# Reading side-chain substitutions in a nanobody against a Methanothrix acetyltransferase

The surface covered by this nanobody, on a putative N-acetyltransferase from an unclassified Methanothrix, combined a hydrophobic helical patch, tyrosine-bearing strands, and loops rich in aromatic and acidic residues. Every structure described here, and every gain, loss or tie, was computed rather than measured.

Target: MTPCSREFSVRQARLSDLPSLMEIEAQCFPEETAFPQGMFVFLIRNARTLVAFKHTGELAGFIIGYPSGRTGIIYTLDVAPIFRRRGLATLLLSSLEVELGRCGARRFRLEAARDDPVARHLYRQAGYVEKEALRDYYGPGRWAVRMWKEALP

Starting nanobody: QVQLVETGGGLVQPGGSLRLSCTASGFILEDYIMNWVRQAPGKGLEWLSGIFLEFGFIYYADSVKGRFTISRDNAKNTLYLQMNSLQPDDTAVYFCAKQSPRSPSLGTYGTETIWGQGTQVTVSS

Numbering runs sequentially along each chain, not by an antibody scheme. Initially, the binder's CDR2 phenylalanines lay against target M39, L43 and Y66. In CDR3, R102 formed salt bridges with target E25 and D78, while P104 rested against target I74, T76, L110 and Y123.

## F52→L, F57→R, R102→L, P104→A

Carrying these four substitutions, the complex was predicted to be less stable than the starting one. No reliable pose emerged. Leucine could not preserve binder R102's salt bridges, a plausible but unisolated cost.

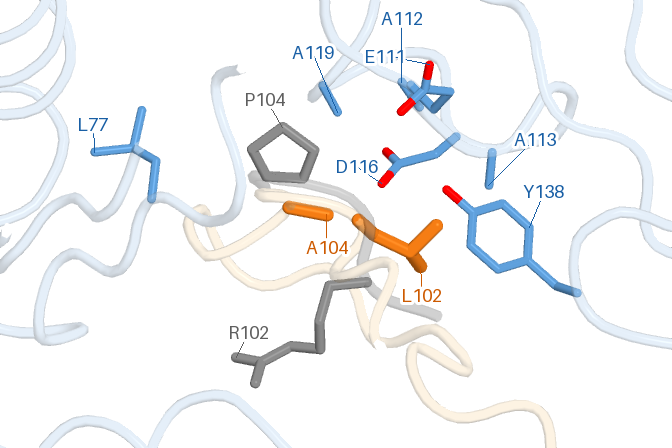
R102→L and P104→A (old side chains gray, new orange) with target L77, E111, D116 and Y138 (blue). Each close-up shows one of several predicted models, with close polar atoms joined by dashes; the text goes by what most predictions agree on, which may be fewer bonds.

## Y59→R, G110→K

The Y59→R, G110→K mutant was predicted to perform worse than the starting design. The original residues only grazed target F42 and R142, respectively, and the new pose was uncertain, so contacts did not explain the decline.

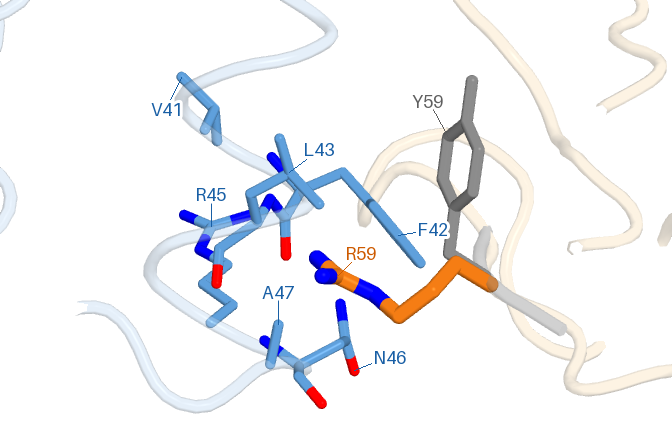
Y59→R, overlaid on the earlier pose, near target F42, R45 and N46.

## F52→V, Y59→V, P101→V, Y109→K

With these substitutions, the binder was expected to bind less avidly. It could not be placed reliably, though losing rings that had touched target M39, L43 and Y138 may have mattered.

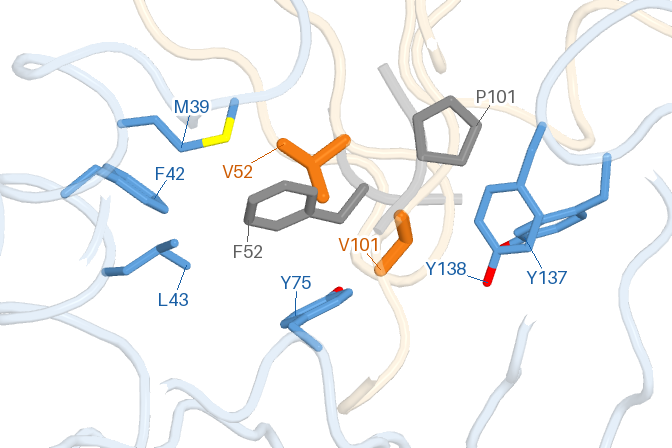
P101→V and F52→V with target M39, L43, Y137 and Y138.

## S103→R, T111→I

Carrying S103→R and T111→I in CDR3, the modelled complex appeared more stable, and this became the working design. Serine had hydrogen-bonded to the backbone of target A113. Arginine instead paired with target E25 and lay against F29, F35 and T76, a site offering both a countercharge and aromatic walls. Binder R102, the previous occupant, now paired with target E111. Isoleucine kept threonine's contact with target Y138, so the rearrangement was a plausible cause, although neither substitution was tested alone.

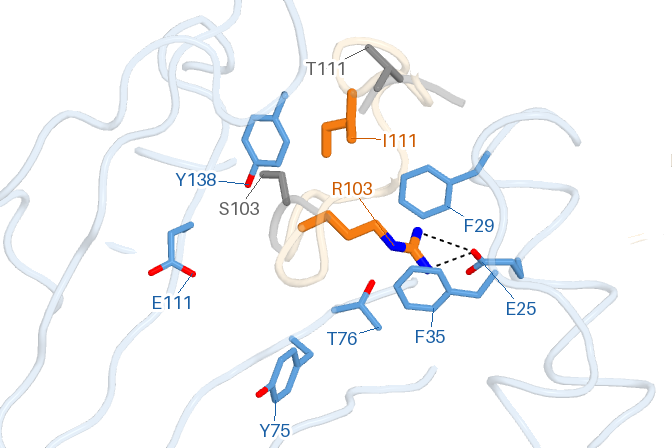
S103→R and T111→I with target E25, F29, F35 and Y138.

## Y109→R, I111→M

The Y109→R, I111→M mutant fell below the working design in the predictions. Arginine brushed target A113 and D115, where tyrosine had no steady partner, and methionine still met target Y138. Binder P104 lost target T76, but no clear cause stood out.

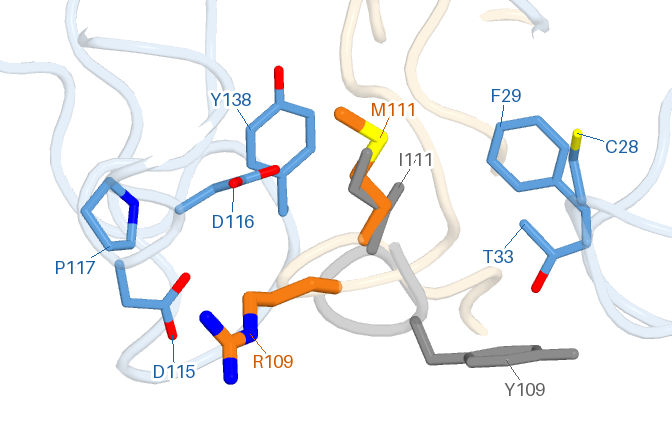
I111→M and Y109→R with target F29, T33, D115 and Y138.

## P104→V, G110→N, I114→S

With these CDR3 substitutions, the binder was expected to bind much as before, and the working design stayed. Valine exchanged several of proline's strand contacts for target A112 and A119 while retaining Y123. Asparagine kept glycine's backbone hydrogen bond to target R142, and binder I114 had little contact to lose.

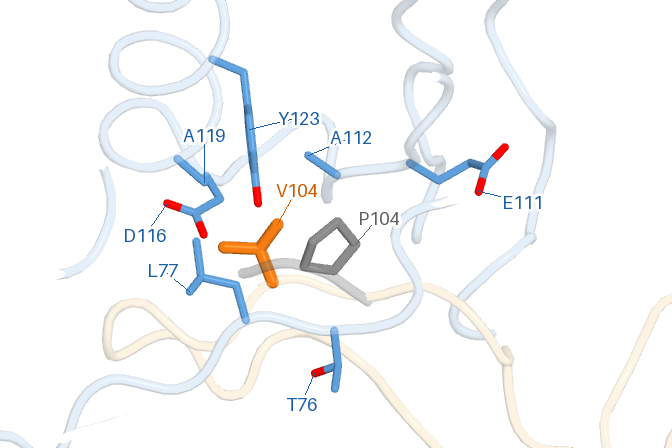
P104→V with target T76, A112, A119 and Y123.

## Y32→F, F55→P, G110→L, T113→Q

Carrying this set, the complex was computed to be less stable than the working design. Binder position 32 lost target Y137, and position 55 lost target F42, Y66 and Y75. Hydrogen bonds from binder positions 110 and 113 to target R142 and E32 also disappeared, so the cost may have been shared.

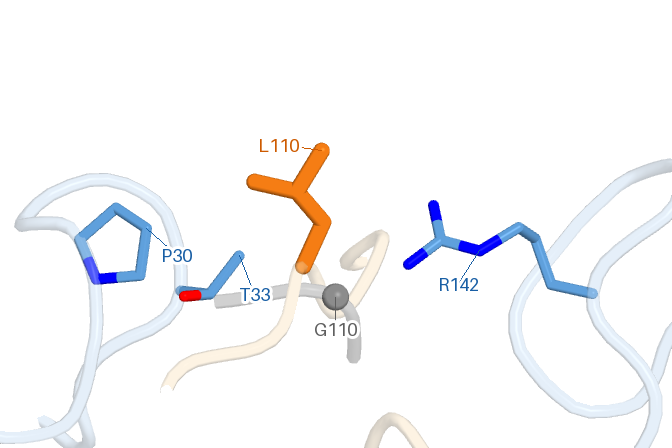
G110→L, with the old binder overlaid on the new pose, near target P30, T33 and R142.

## P101→Y, P104→F, G110→Y, E112→S

This CDR3 mutant was predicted to underperform the working design. Phenylalanine left most of P104's strand contacts for target V118, A119 and L122, suggesting it was too bulky for the original niche. Serine also gave up binder E112's salt bridge to target R142.

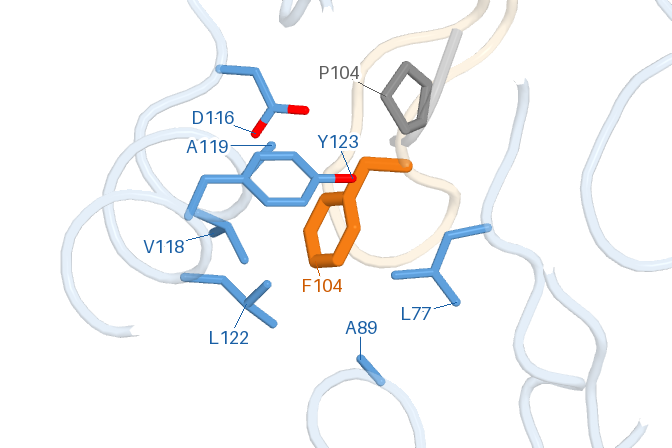
P104→F with target L77, V118, A119, L122 and Y123.

## F55→V, Y59→A

With F55→V and Y59→A, the binder was expected to bind far less avidly. The phenylalanine had covered target F42, Y66 and Y75, and the tyrosine target P36 and G38. No dependable pose remained, but shrinking both CDR2 rings probably removed too much packing.

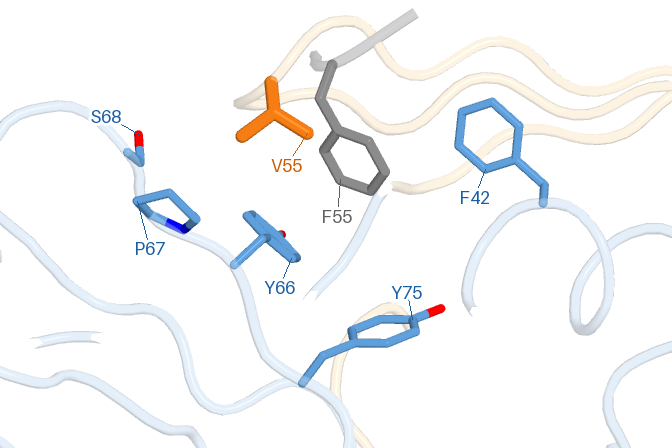
F55→V with target F42, Y66 and Y75.

## R102→V, S105→F, E112→W

Carrying these three substitutions, the modelled complex appeared less stable than the working design. The pose shifted, and binder positions 102 and 112 lost their salt bridges to target E111 and R142. Phenylalanine reached hydrophobic target L77, V79 and L122 but sacrificed serine's hydrogen bond to target D116. The added packing apparently did not compensate.

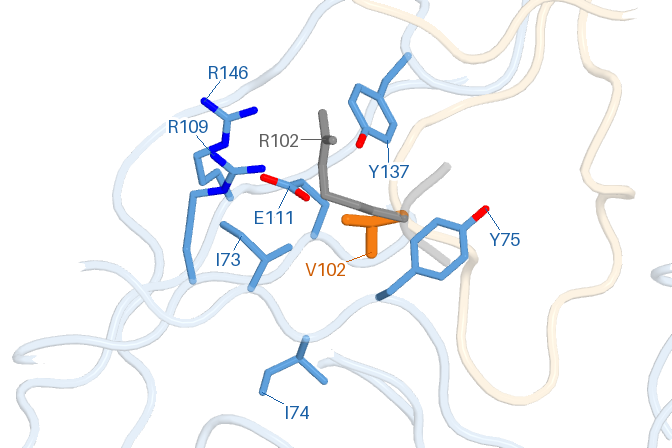
R102→V with target Y75, R109, E111 and R146.

## G56→V, R102→V, P104→A

This mutant was predicted to outperform the working design and replaced it. Binder R102 had paired with target E111 but sat near the target's positive R109 and R146. Valine kept contact with target Y75 and E111, presumably without that repulsion. Alanine, which has the backbone NH that proline lacks, gained a main-chain hydrogen bond with target E111. Binder V56 merely grazed target F42. Since R102→V also appeared in the preceding mutant, its companions there probably explained that decline.

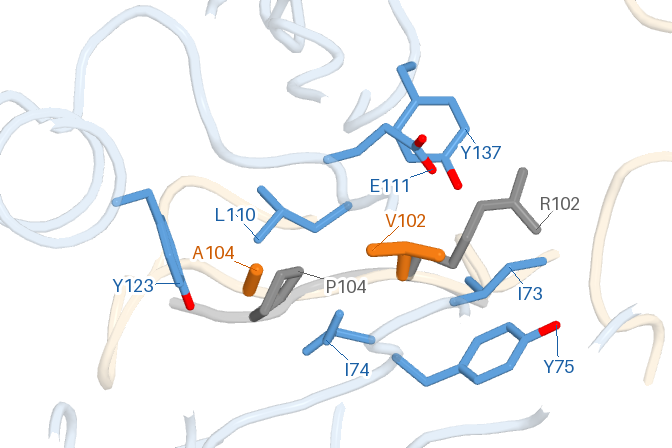
R102→V and P104→A with target Y75, L110, E111 and Y123.

## I58→L, Y59→F, G110→S

With these substitutions, the binder was expected to bind less avidly. Phenylalanine retained target P36 and G38 and added M39, while the other two positions stayed marginal. The contacts offered no explanation.

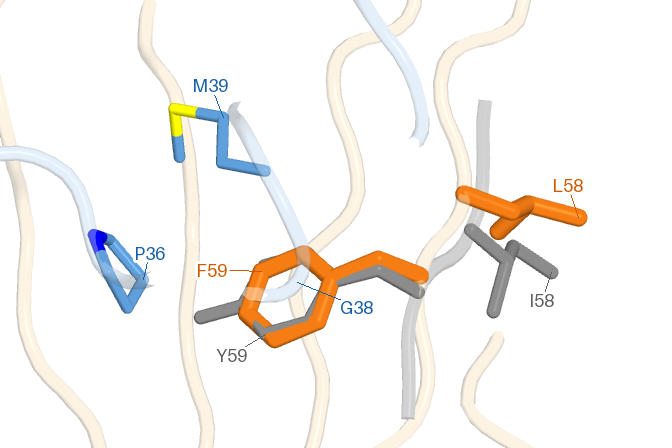
Y59→F and I58→L with target P36, G38 and M39.

## F55→V, S100→A, V102→Y, G110→E

Carrying this set, the complex was predicted to be more stable, and all four entered the working design. Tyrosine at binder 102 reached target I73 alongside Y75 and E111, supplying bulk without positive charge. Alanine lost serine's hydrogen bond but stayed against target Y137 and Y138. Glutamate bonded to target R142 through its backbone, and binder R103 gained target T33 and Y138. Valine at 55 kept only target Y66, so it may simply have been tolerated.

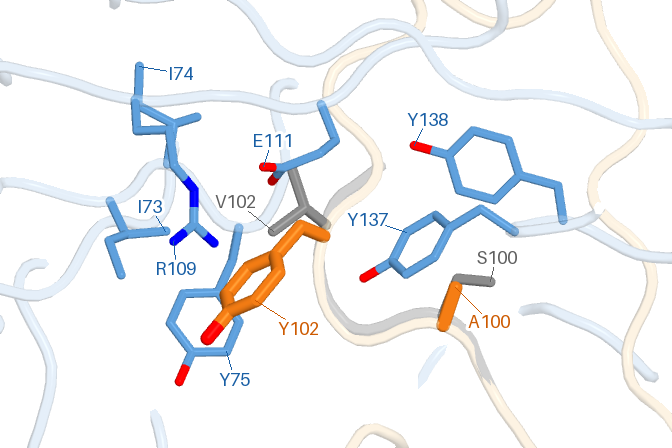
V102→Y and S100→A with target I73, Y75, E111, Y137 and Y138.

## Y32→M, Y59→K

The Y32→M, Y59→K mutant was predicted to perform far worse than the working design. Methionine preserved the contact with target Y137, but lysine only skimmed target G38, where tyrosine had covered P36, G38 and M39. Binder W47 also lost target P36. A flexible, charged chain probably suited this nonpolar patch poorly.

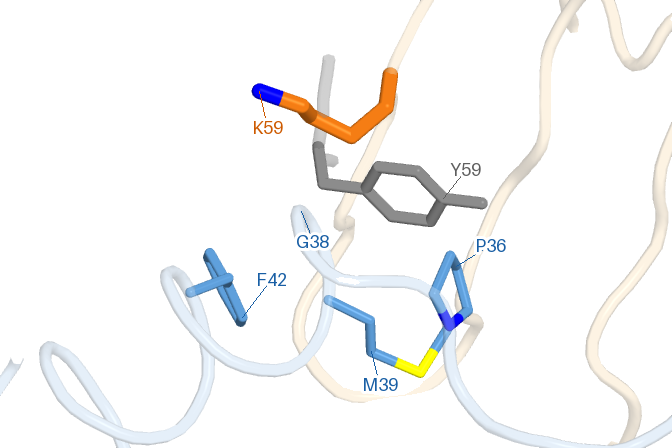
Y59→K with target P36, G38, M39 and F42.

## S105→G, I111→R

With S105→G and I111→R, the binder was expected to bind far less avidly. Glycine lost serine's hydrogen bonds to target D116 and the A113 backbone, and may have loosened the loop. Arginine retained isoleucine's neighbours, target T33 and Y138, but binder R103 lost both, perhaps through crowding or repulsion.

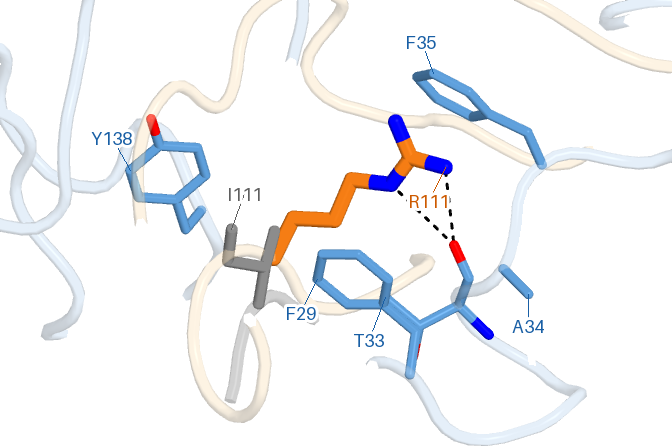
I111→R with target T33, F35 and Y138.

## Y32→N, S105→M

Carrying Y32→N and S105→M, the modelled complex appeared far less stable than the working design. Asparagine scarcely reached tyrosine's partner, target Y137. Methionine touched target A113 and Y138 without replacing serine's hydrogen bonds, again suggesting a role for that hydroxyl.

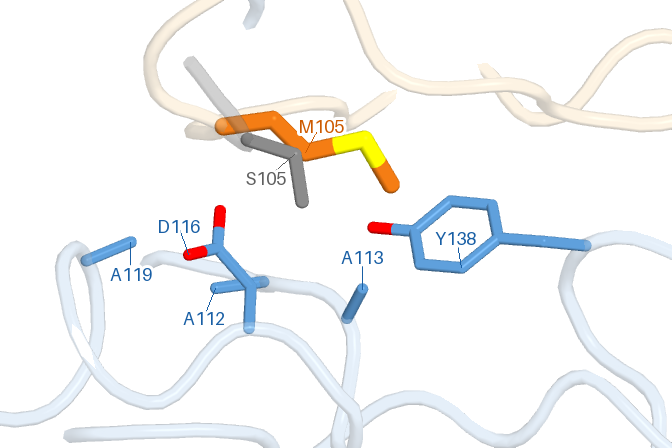
S105→M with target A113, D116 and Y138.

## D31→E, G107→W, T108→G

This mutant was predicted to perform on par with the working design and was not kept. Binder position 31 had no steady contact either way, and 108 remained peripheral. Tryptophan added a backbone hydrogen bond to target D116, with no evident net benefit.

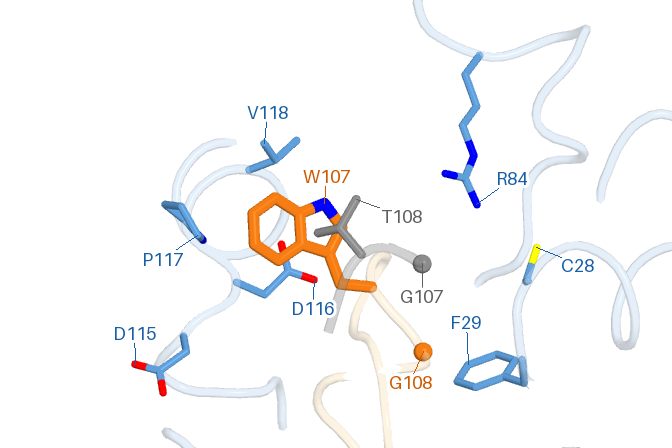
G107→W and T108→G with target C28, F29, R84 and D116.

## The resulting design and the target's preferences

The best design came from the F55→V, S100→A, V102→Y, G110→E mutant, which inherited G56→V, S103→R, P104→A and T111→I. It was predicted to be far better than the start, with a confidently modelled interface.

Final nanobody: QVQLVETGGGLVQPGGSLRLSCTASGFILEDYIMNWVRQAPGKGLEWLSGIFLEVVFIYYADSVKGRFTISRDNAKNTLYLQMNSLQPDDTAVYFCAKQAPYRASLGTYEIETIWGQGTQVTVSS

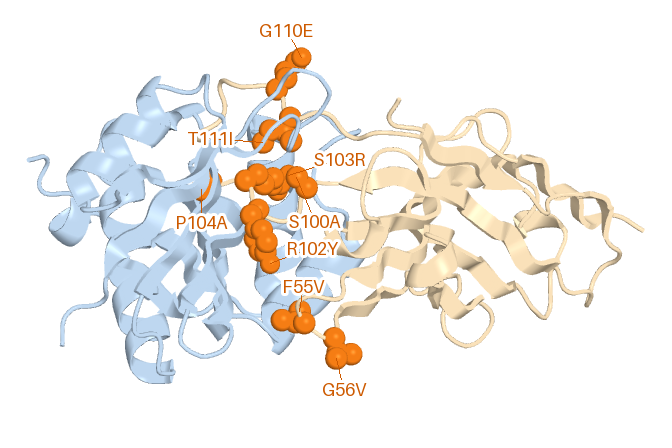
The final complex, with the target pale blue, the binder pale orange and substituted side chains as orange spheres.

The predictions favored an interface carried largely by CDR3, although grouped substitutions left each position's role an inference. Binder 103 suited arginine, pairing with target E25 beside F29 and F35. Binder 102 suited an uncharged residue against target Y75, 104 a small one with a free backbone NH, and 105 a serine bonding to target A113 and D116. Isoleucine at binder 111 covered target Y138, and glutamate at 112 paired with target R142.

Outside CDR3, the predictions favored tyrosine at binder 59, over target P36, G38 and M39, and at binder 32, against target Y137. They disfavored mutants that made binder 59 small or positive, put a large ring at 104, removed the hydroxyl at 105 or the acid at 112, or placed arginine at 111.